# Antibody mutations at an acidic site on Immunity protein 53

A glutamate, set beside a proline in a loop, marks this site on Immunity protein 53 from Dysgonomonas. Around it lie more acidic residues and strands bearing hydrophobic side chains.

Target sequence: MEFLKIKDYWTYQLPEWDNYEKEVFEKILSKLDYISIEGYIMAPEADIWKIEYKGHILRISNDLVHGCEIKTNDIDSLPLMEELIRKLPLE

Starting antibody Fv: VH: EVQLVQSGAEVKKPGESLKISCKGSGYNFTDSAIGWVRQMPGKGLEWMGYIRVIRSRTRYSEKFKVQVTISADKSISTAYLQWSSLKASDTAMYYCARLPSTRYIDDDLYVWGQGTLVTVSS VL: DIVMTQTPLSLSVTPGQPASISCRSSQSLDDFGLGDLFHWYLQKPGQSPQLLIYEVSYRASGVPDRFSGSGSGTDFTLKISRVEAEDVGVYYCMQNVSVNVTFGQGTKVEIK

Modelled complex:
């Protein structure tokens, strides 16, 4: 699994989720084990979630221009972020 | 090149309705949000609200929530700002704008329109 | 709403001298850490605002390297290392971290 480093963040694209509404996103996230939604920001062109997965803080943004991304600024979180990505309903 | 082109200046009287436009080009207009900003004469910039074009989802600043309507017609790549009954205090310059997202790797996408001057006087 | 407070509100600068503009937010803007949604705009006389610095410190295309931005949390600074005549106008800070975008009051920069 290949992560793109953008500024201080290791980033993975989730193109399968690019056009999902906020409510669909939150419904999907709420069904996943060991995930807690810790916060949400609504910007004009993006929805941004702060989530906790097994003690690690991960961030999801759904940006109208850049699509849906999951990311972390903590290199120690990458194995858990990869684990989570493999569990997402991306098909 | 990305552009937002606004409709021309308006001179109106109190009580009249008005709809001004903002046409986007050079990018996928449907995958954007268009915001509106008021600048009263000699004053600073005030955020009014935005529309996410794809499903016409709007969000208004509380100050403007009942004063204006924001809409879009994606078939012609155009956003609108509309008053049902203008007041003299609506005299201002109005800008449409596309603001930077959560990451900004192509700053050419985030431009402002040239502005529409609205003058409301008896 | 997050209140953005600029100082000074007016600045008169001798050509070639440095200038510094401060912007303070009423609450921290580094929530979530997802590319600080804090920007600087310049409105030249008779023009619409134009993006100058995005995400605190990145210069927009075509912006000279004499412009620099810095800061975090609640305190942000725009610096012009050597002011030129074309830099005249009103500078606005802006945040779009919260539900409602807010601008600073503006700082008018003039050449003396």
């Amino acid at each position: 699994m290949e992560f793109l480093k953008i500024k201080d963040y290791w980033t993975y694209q989730l193109p399968e989720w690019d056009n999902y509404e906020k409510e669909v996103f939150e419904k999907i996230l709420s069904k996943l084990d060991y995930i807690s939604i810790e916060g949400y920001i609504m910007a004009p062109e993006a929805d941004i979630w702060k989530i906790e997965y097994k003690g690690h803080i991960l961030r999801i943004s759904n940006d109208l221009v850049h699509g849906c991304e999951i990311k972390t600024n903590d290199i120690d979180s990458l194995p858990l972020m990869e684990e989570l990505i493999r569990k997402l309903p991306l098909e | 090149e990305v552009q937002l082109v606004q409709s021309g200046a308006e001179v109106k009287k109190p009580g009249e309705s008005l709809k001004i436009s903002c046409k986007g080009s050079g990018y996928n207009f449907t995958d954007s949000a268009i915001g509106w900003v008021r600048q009263m004469p000699g004053k600073g910039l005030e955020w009014m609200g935005y529309i996410r074009v794809i499903r016409s989802r709007t969000r208004y600043s509380e100050k403007f929530k009942v004063q204006v309507t924001i809409s879009a017609d994606k078939s012609i790549s155009t956003a609108y700002l509309q008053w049902s009954s203008l007041k003299a205090s609506d005299t201002a310059m109005y800008y449409c704008a596309r603001l930077p997202s959560t990451r900004y790797i192509d700053d050419d996408l985030y431009v402002w329109g040239q502005g529409t001057l609205v003058t409301v006087s008896s | 709403d997050i209140v953005m407070t600029q100082t000074p509100l007016s600045l008169s600068v001798t050509p070639g001298q440095p200038a510094s503009i401060s912007c303070r937010s009423s609450q921290s803007l580094d929530d979530f850490g997802l590319g600080d949604l804090f920007h600087w705009y310049l409105q030249k006389p008779g023009q619409s605002p134009q993006l100058l610095i995005y995400e605190v410190s990145y210069r927009a295309s075509g912006v000279p390297d004499r412009f620099s931005g810095s800061g975090s949390g609640t305190d942000f600074t725009l610096k012009i290392s050597r002011v030129e005549a074309e830099d005249v106008g009103v500078y606005y800070c802006m945040q779009n971290v919260s539900v409602n975008v807010t601008f600073g009051q503006g700082t008018k920069v003039e050449i003396k």

The structures and effects on binding described here are computed predictions, plausible but never measured.

Antibody residues carry H: for the heavy chain or L: for the light, numbered sequentially along each chain. Target residues, such as that glutamate, E45, have no prefix. Each design is compared with the reference, the best design so far.

## 1. H:R52H

Q: In CDR-H2, H:R52 forms a salt bridge with D47, hydrogen-bonds to the backbone of A43, P44 and A46, and touches P44 and L64. How does H:R52H affect binding?

A: Unfavourably: predicted binding suffers. The histidine cannot be placed reliably, but is probably too short to reproduce the arginine's network.

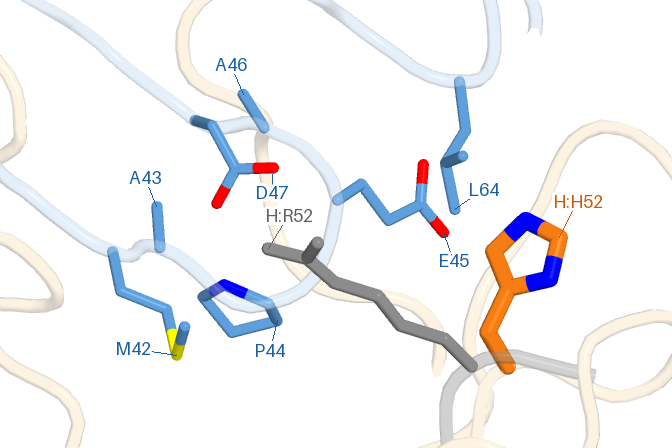
H:R52H overlaid on the reference pose near P44 and D47, with the old side chain gray, the new orange and target residues blue. Here and below, any dashes link polar atoms that lie close in one sampled model; the discussion ignores those that don't recur across predictions.

## 2. H:R98H

Q: H:R98 in CDR-H3 lies against E45 in a salt bridge. Is it true that H:R98H leaves binding unaffected?

A: No, predicted binding drops sharply. The histidine's position is uncertain; shorter and mostly uncharged, it is presumably a poor partner for E45.

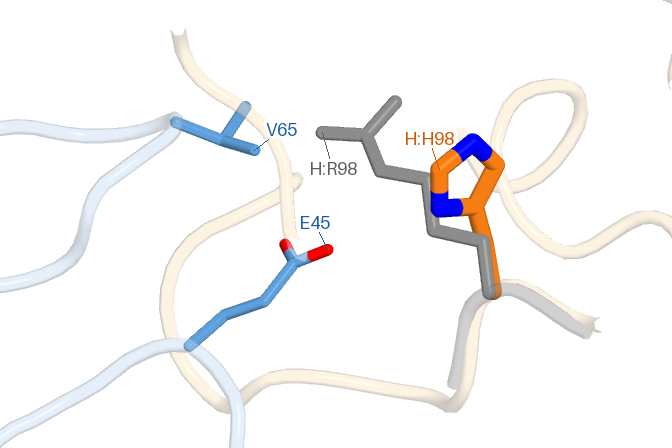
H:R98H overlaid on the reference pose near E45 and V65.

## 3. H:Y110D

Q: H:Y110 in CDR-H3 only grazes E45 and H66. Does H:Y110D hurt or help?

A: It hurts predicted binding. No dependable placement explains why, though an added negative charge near E45 may be unwelcome.

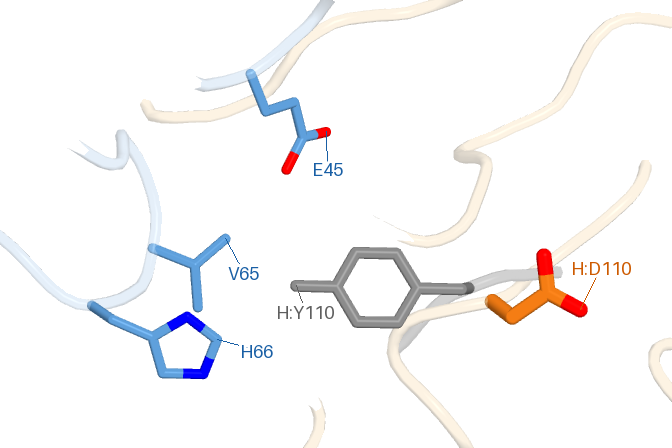
H:Y110D overlaid on the reference pose near E45 and H66.

## 4. L:L37F

Q: L:L37 in CDR-L1 hardly reaches I48. What is the effect of L:L37F?

A: Favourable: predicted binding improves, and this design becomes the reference. Phenylalanine rests against I48, suggesting that the larger ring fills space over this hydrophobic strand residue. Elsewhere, H:R103 loses contact with I6.

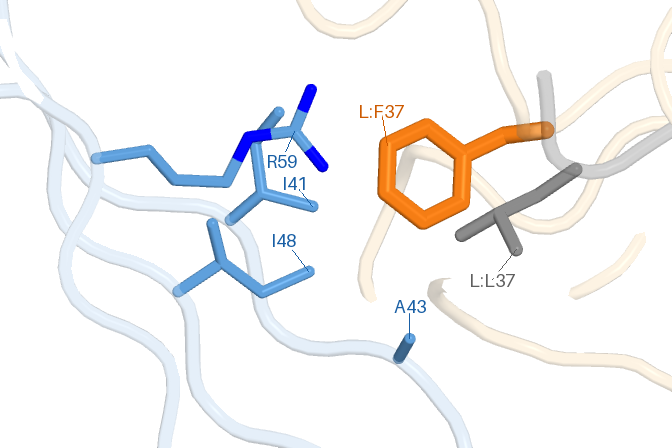
L:L37F beside I41 and I48.

## 5. L:F32G

Q: L:F32 in CDR-L1 lies against G39, I41 and K50. Would L:F32G leave binding unchanged?

A: No, modelled binding falls. Glycine merely brushes K50, so lost nonpolar contact is the likely cause, despite a new hydrogen bond from H:R55 to the N19 backbone.

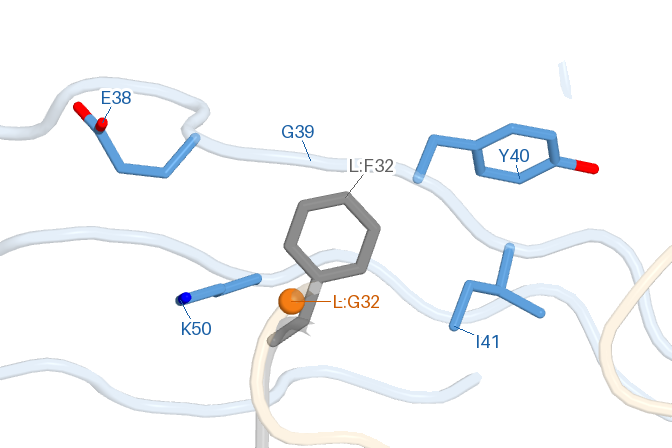
L:F32G near G39, I41 and K50.

## 6. L:N96W

Q: L:N96 in CDR-L3 sits against P44. Does L:N96W help or hurt?

A: It hurts predicted binding badly. Tryptophan still meets P44, so the contacts do not explain the loss. The ring may be too bulky here.

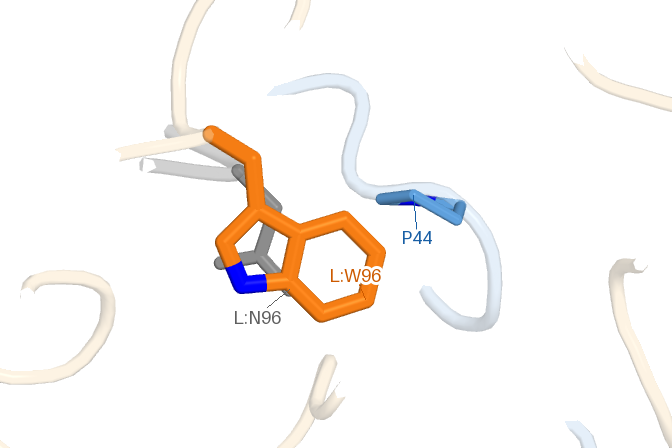
L:N96W beside P44.

## 7. H:D31R

Q: H:D31 in CDR-H1 makes only glancing contact with E45, L64 and V65. What does H:D31R do to binding?

A: Predicted binding improves, and the new reference carries H:D31R/L:L37F. Arginine forms a salt bridge with D18, touches N19 and L64, and hydrogen-bonds to the L64 backbone. A long, positive side chain probably suits these acidic surroundings better than aspartate. H:R55 also gains a bond to the N19 backbone, and H:R103 regains I6.

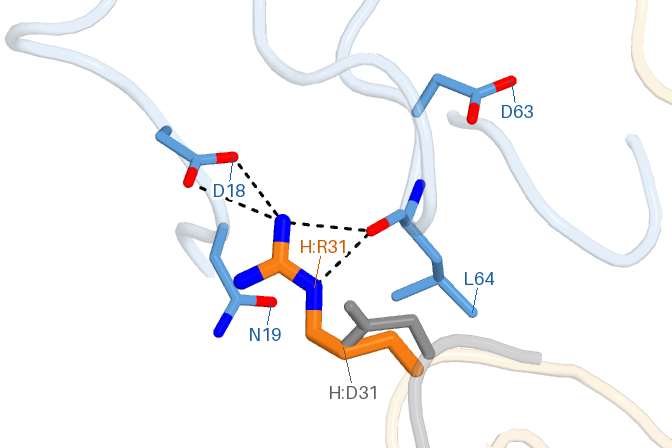
H:D31R near D18, N19 and L64.

## 8. H:R52L

Q: H:R52 still engages D47, L64 and the backbone of A43, P44 and A46. Is binding unaffected by H:R52L?

A: No, computed binding falls steeply. Leucine keeps the L64 contact but offers neither salt bridge nor hydrogen bonds, and new contacts elsewhere do not compensate. Together with the histidine result, this suggests a need for arginine's reach and charged tip.

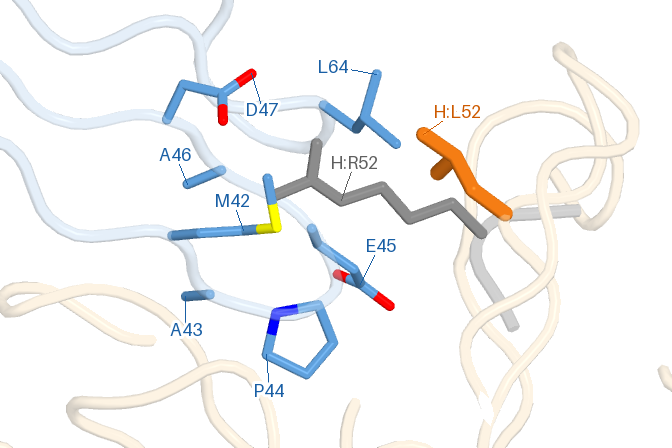
H:R52L near P44, D47 and L64.

## 9. H:Y50L

Q: H:Y50 in CDR-H2 leans on P44. Does H:Y50L hurt or help?

A: Neither: predicted binding is about the same, and the reference stays. Leucine also meets P44, although H:A33 loses its packing against P44 and E45, and H:R31 against N19. An aromatic ring appears optional.

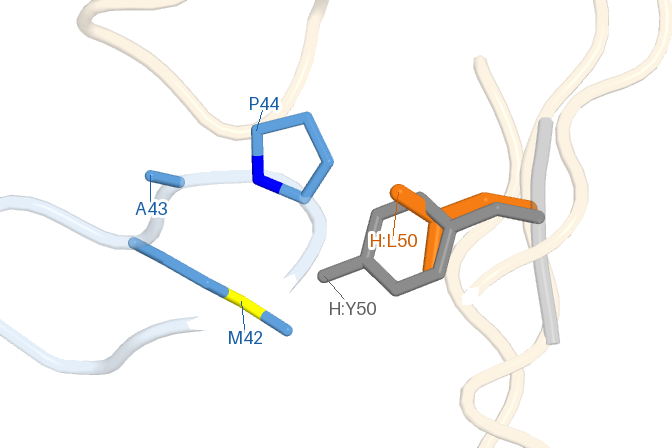
H:Y50L beside M42, A43 and P44.

## 10. L:L34G

Q: L:L34 in CDR-L1 touches I48 and R59 in the starting design but has no consistent partner in the reference. What is the effect of L:L34G?

A: Neutral: modelled binding is essentially unaltered, and the mutation is not kept. Glycine also lacks a stable contact, so there is presumably little to lose.

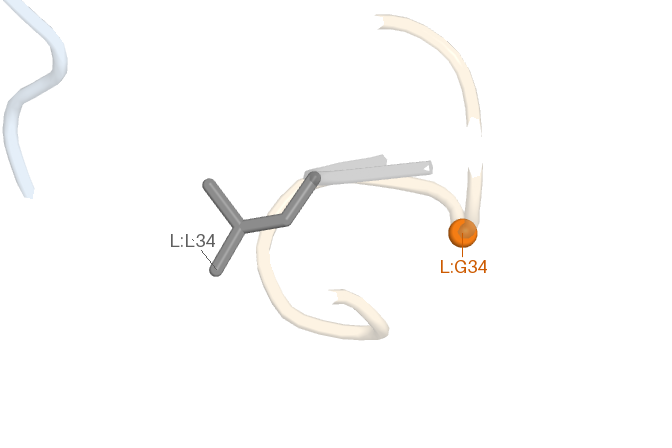
L:L34G, with the old binder overlaid on the new pose and no target residue close enough to draw.

## 11. H:R55G

Q: H:R55 in CDR-H2 lies against E21, pairs with its charge and hydrogen-bonds to the N19 backbone. Is it true that H:R55G makes no difference?

A: No, predicted binding drops. Glycine has no lasting hold on the target, and H:R31 loses contact with N19. A new salt bridge between L:D36 and K7 apparently cannot offset these losses.

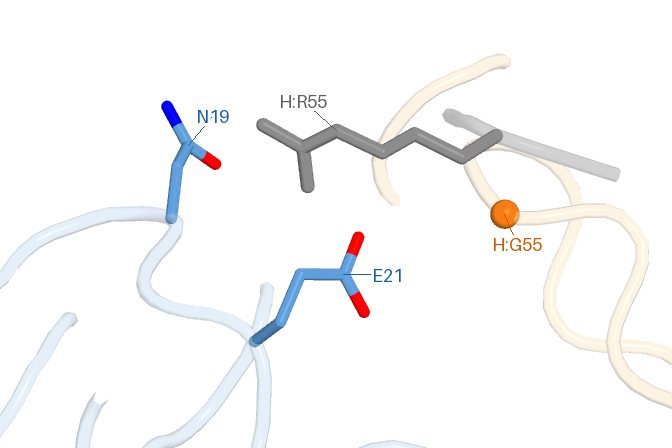
H:R55G near N19 and E21.

## 12. H:R103V

Q: H:R103 in CDR-H3 contacts I6, H66 and E69, forming a salt bridge with the last. Does H:R103V help or hurt?

A: Neither, by prediction, so the reference stands. Valine touches Y9 and makes a backbone hydrogen bond with K7. New hydrogen bonds from H:Y104 to E69 and from H:S101 to the E45 backbone may help replace the salt bridge.

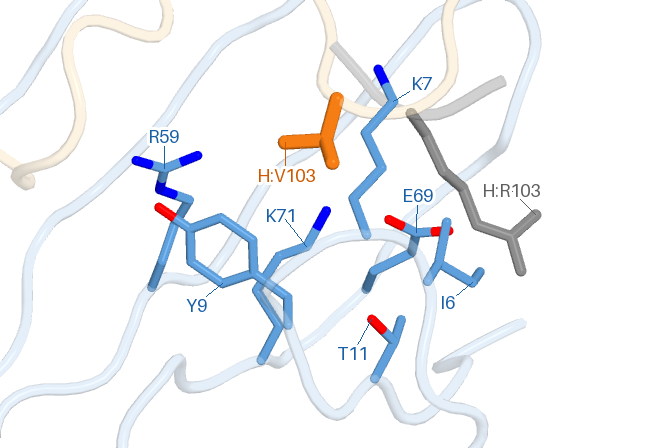
H:R103V near K7, Y9 and E69.

## 13. L:F32M

Q: In the current reference, L:F32 lies along I57, L58 and R59, with a backbone hydrogen bond to R59. How does L:F32M affect binding?

A: Predicted binding is much the same, and phenylalanine stays. Methionine settles against G39, Y40, I41 and K50. Given the glycine result, a sizeable hydrophobic side chain seems useful, though its placement varies between models.

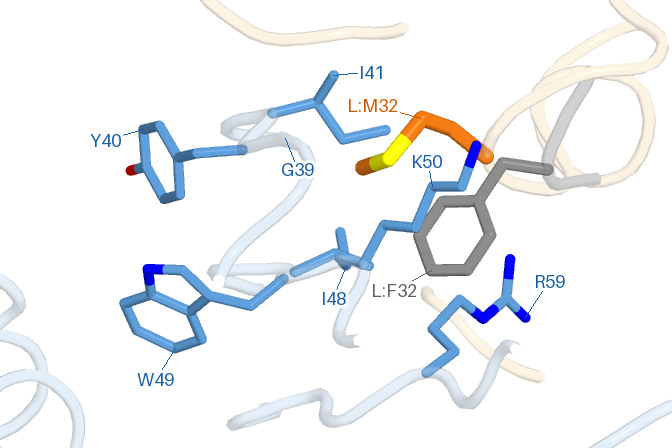
L:F32M near G39, Y40, I41 and K50.

## 14. H:T102S

Q: H:T102 in CDR-H3 rests on I48. Would H:T102S leave binding unaffected?

A: Yes, computed binding is essentially unaffected, and the reference is retained. Serine still touches I48, suggesting that threonine's methyl group adds little.

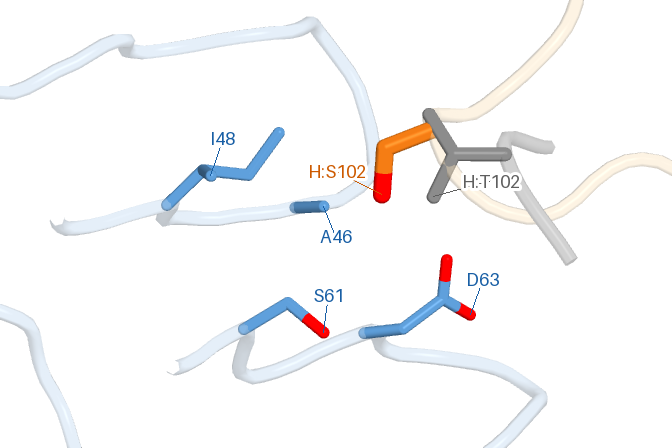
H:T102S near I48 and D63.

## 15. H:Y50F

Q: H:Y50 contacts P44 in the reference. Does removing its hydroxyl with H:Y50F hurt or help?

A: Neither: expected binding holds level, and tyrosine stays. Phenylalanine meets M42 and P44, while some contacts shift elsewhere. As with leucine, nonpolar contact with the proline seems sufficient.

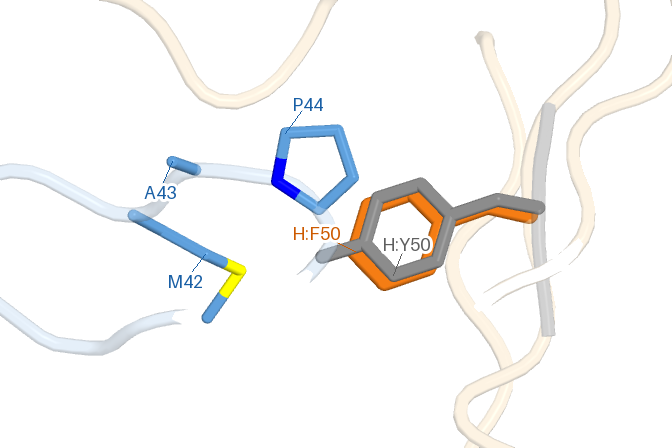
H:Y50F beside M42 and P44.

## 16. H:S32R

Q: H:S32 in CDR-H1 just skims E45 and L64. What is the effect of H:S32R?

A: Strongly unfavourable: predicted binding suffers greatly. The arginine touches V65 and forms a salt bridge with E45, but neighbouring H:R31 loses its D18 bridge and N19 contact. The newcomer may crowd a region where H:R98 already pairs with E45.

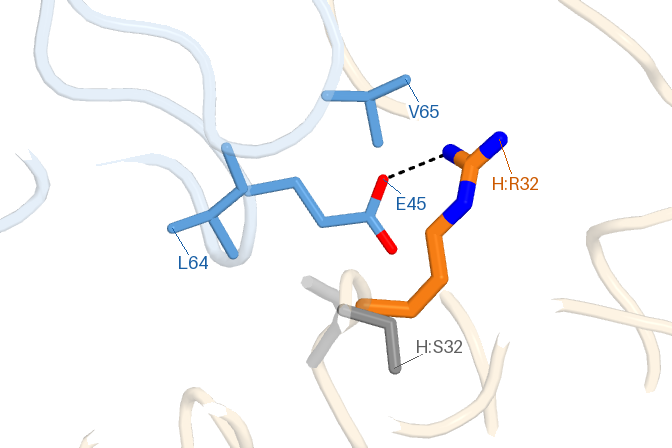
H:S32R near E45, L64 and V65.

## The best design and what the target wants

The best design is H:D31R/L:L37F, from design 7. It is predicted to bind far better than the start, with moderate confidence in the modelled interface.

Final sequence: VH: EVQLVQSGAEVKKPGESLKISCKGSGYNFTRSAIGWVRQMPGKGLEWMGYIRVIRSRTRYSEKFKVQVTISADKSISTAYLQWSSLKASDTAMYYCARLPSTRYIDDDLYVWGQGTLVTVSS VL: DIVMTQTPLSLSVTPGQPASISCRSSQSLDDFGLGDFFHWYLQKPGQSPQLLIYEVSYRASGVPDRFSGSGSGTDFTLKISRVEAEDVGVYYCMQNVSVNVTFGQGTKVEIK

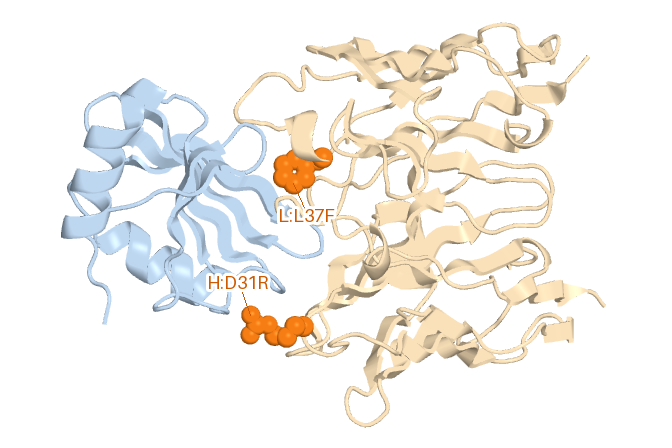
The final complex, with the target pale blue, the binder pale orange and the H:D31R/L:L37F side chains as orange spheres.

The predictions favour arginines that reach particular acidic residues: H:R98 for E45, H:R52 for D47 and the nearby backbone, H:R55 for E21, and H:R31 for D18. On the light chain, they favour hydrophobic bulk against the target's strands, with L:F37 over I41 and I48, and phenylalanine or methionine at L:32.

There is more latitude at H:50, where tyrosine, phenylalanine and leucine fare alike. H:T102S, H:R103V and L:L34G are also each tolerated, so not every salt bridge appears essential.

The predictions argue against replacing the arginines at H:52, H:55 and H:98, stripping the side chain from L:32, or placing aspartate at H:110. They also favour keeping H:32 and L:96 small: even at this acidic site, an extra arginine can gain a salt bridge and still lower predicted binding.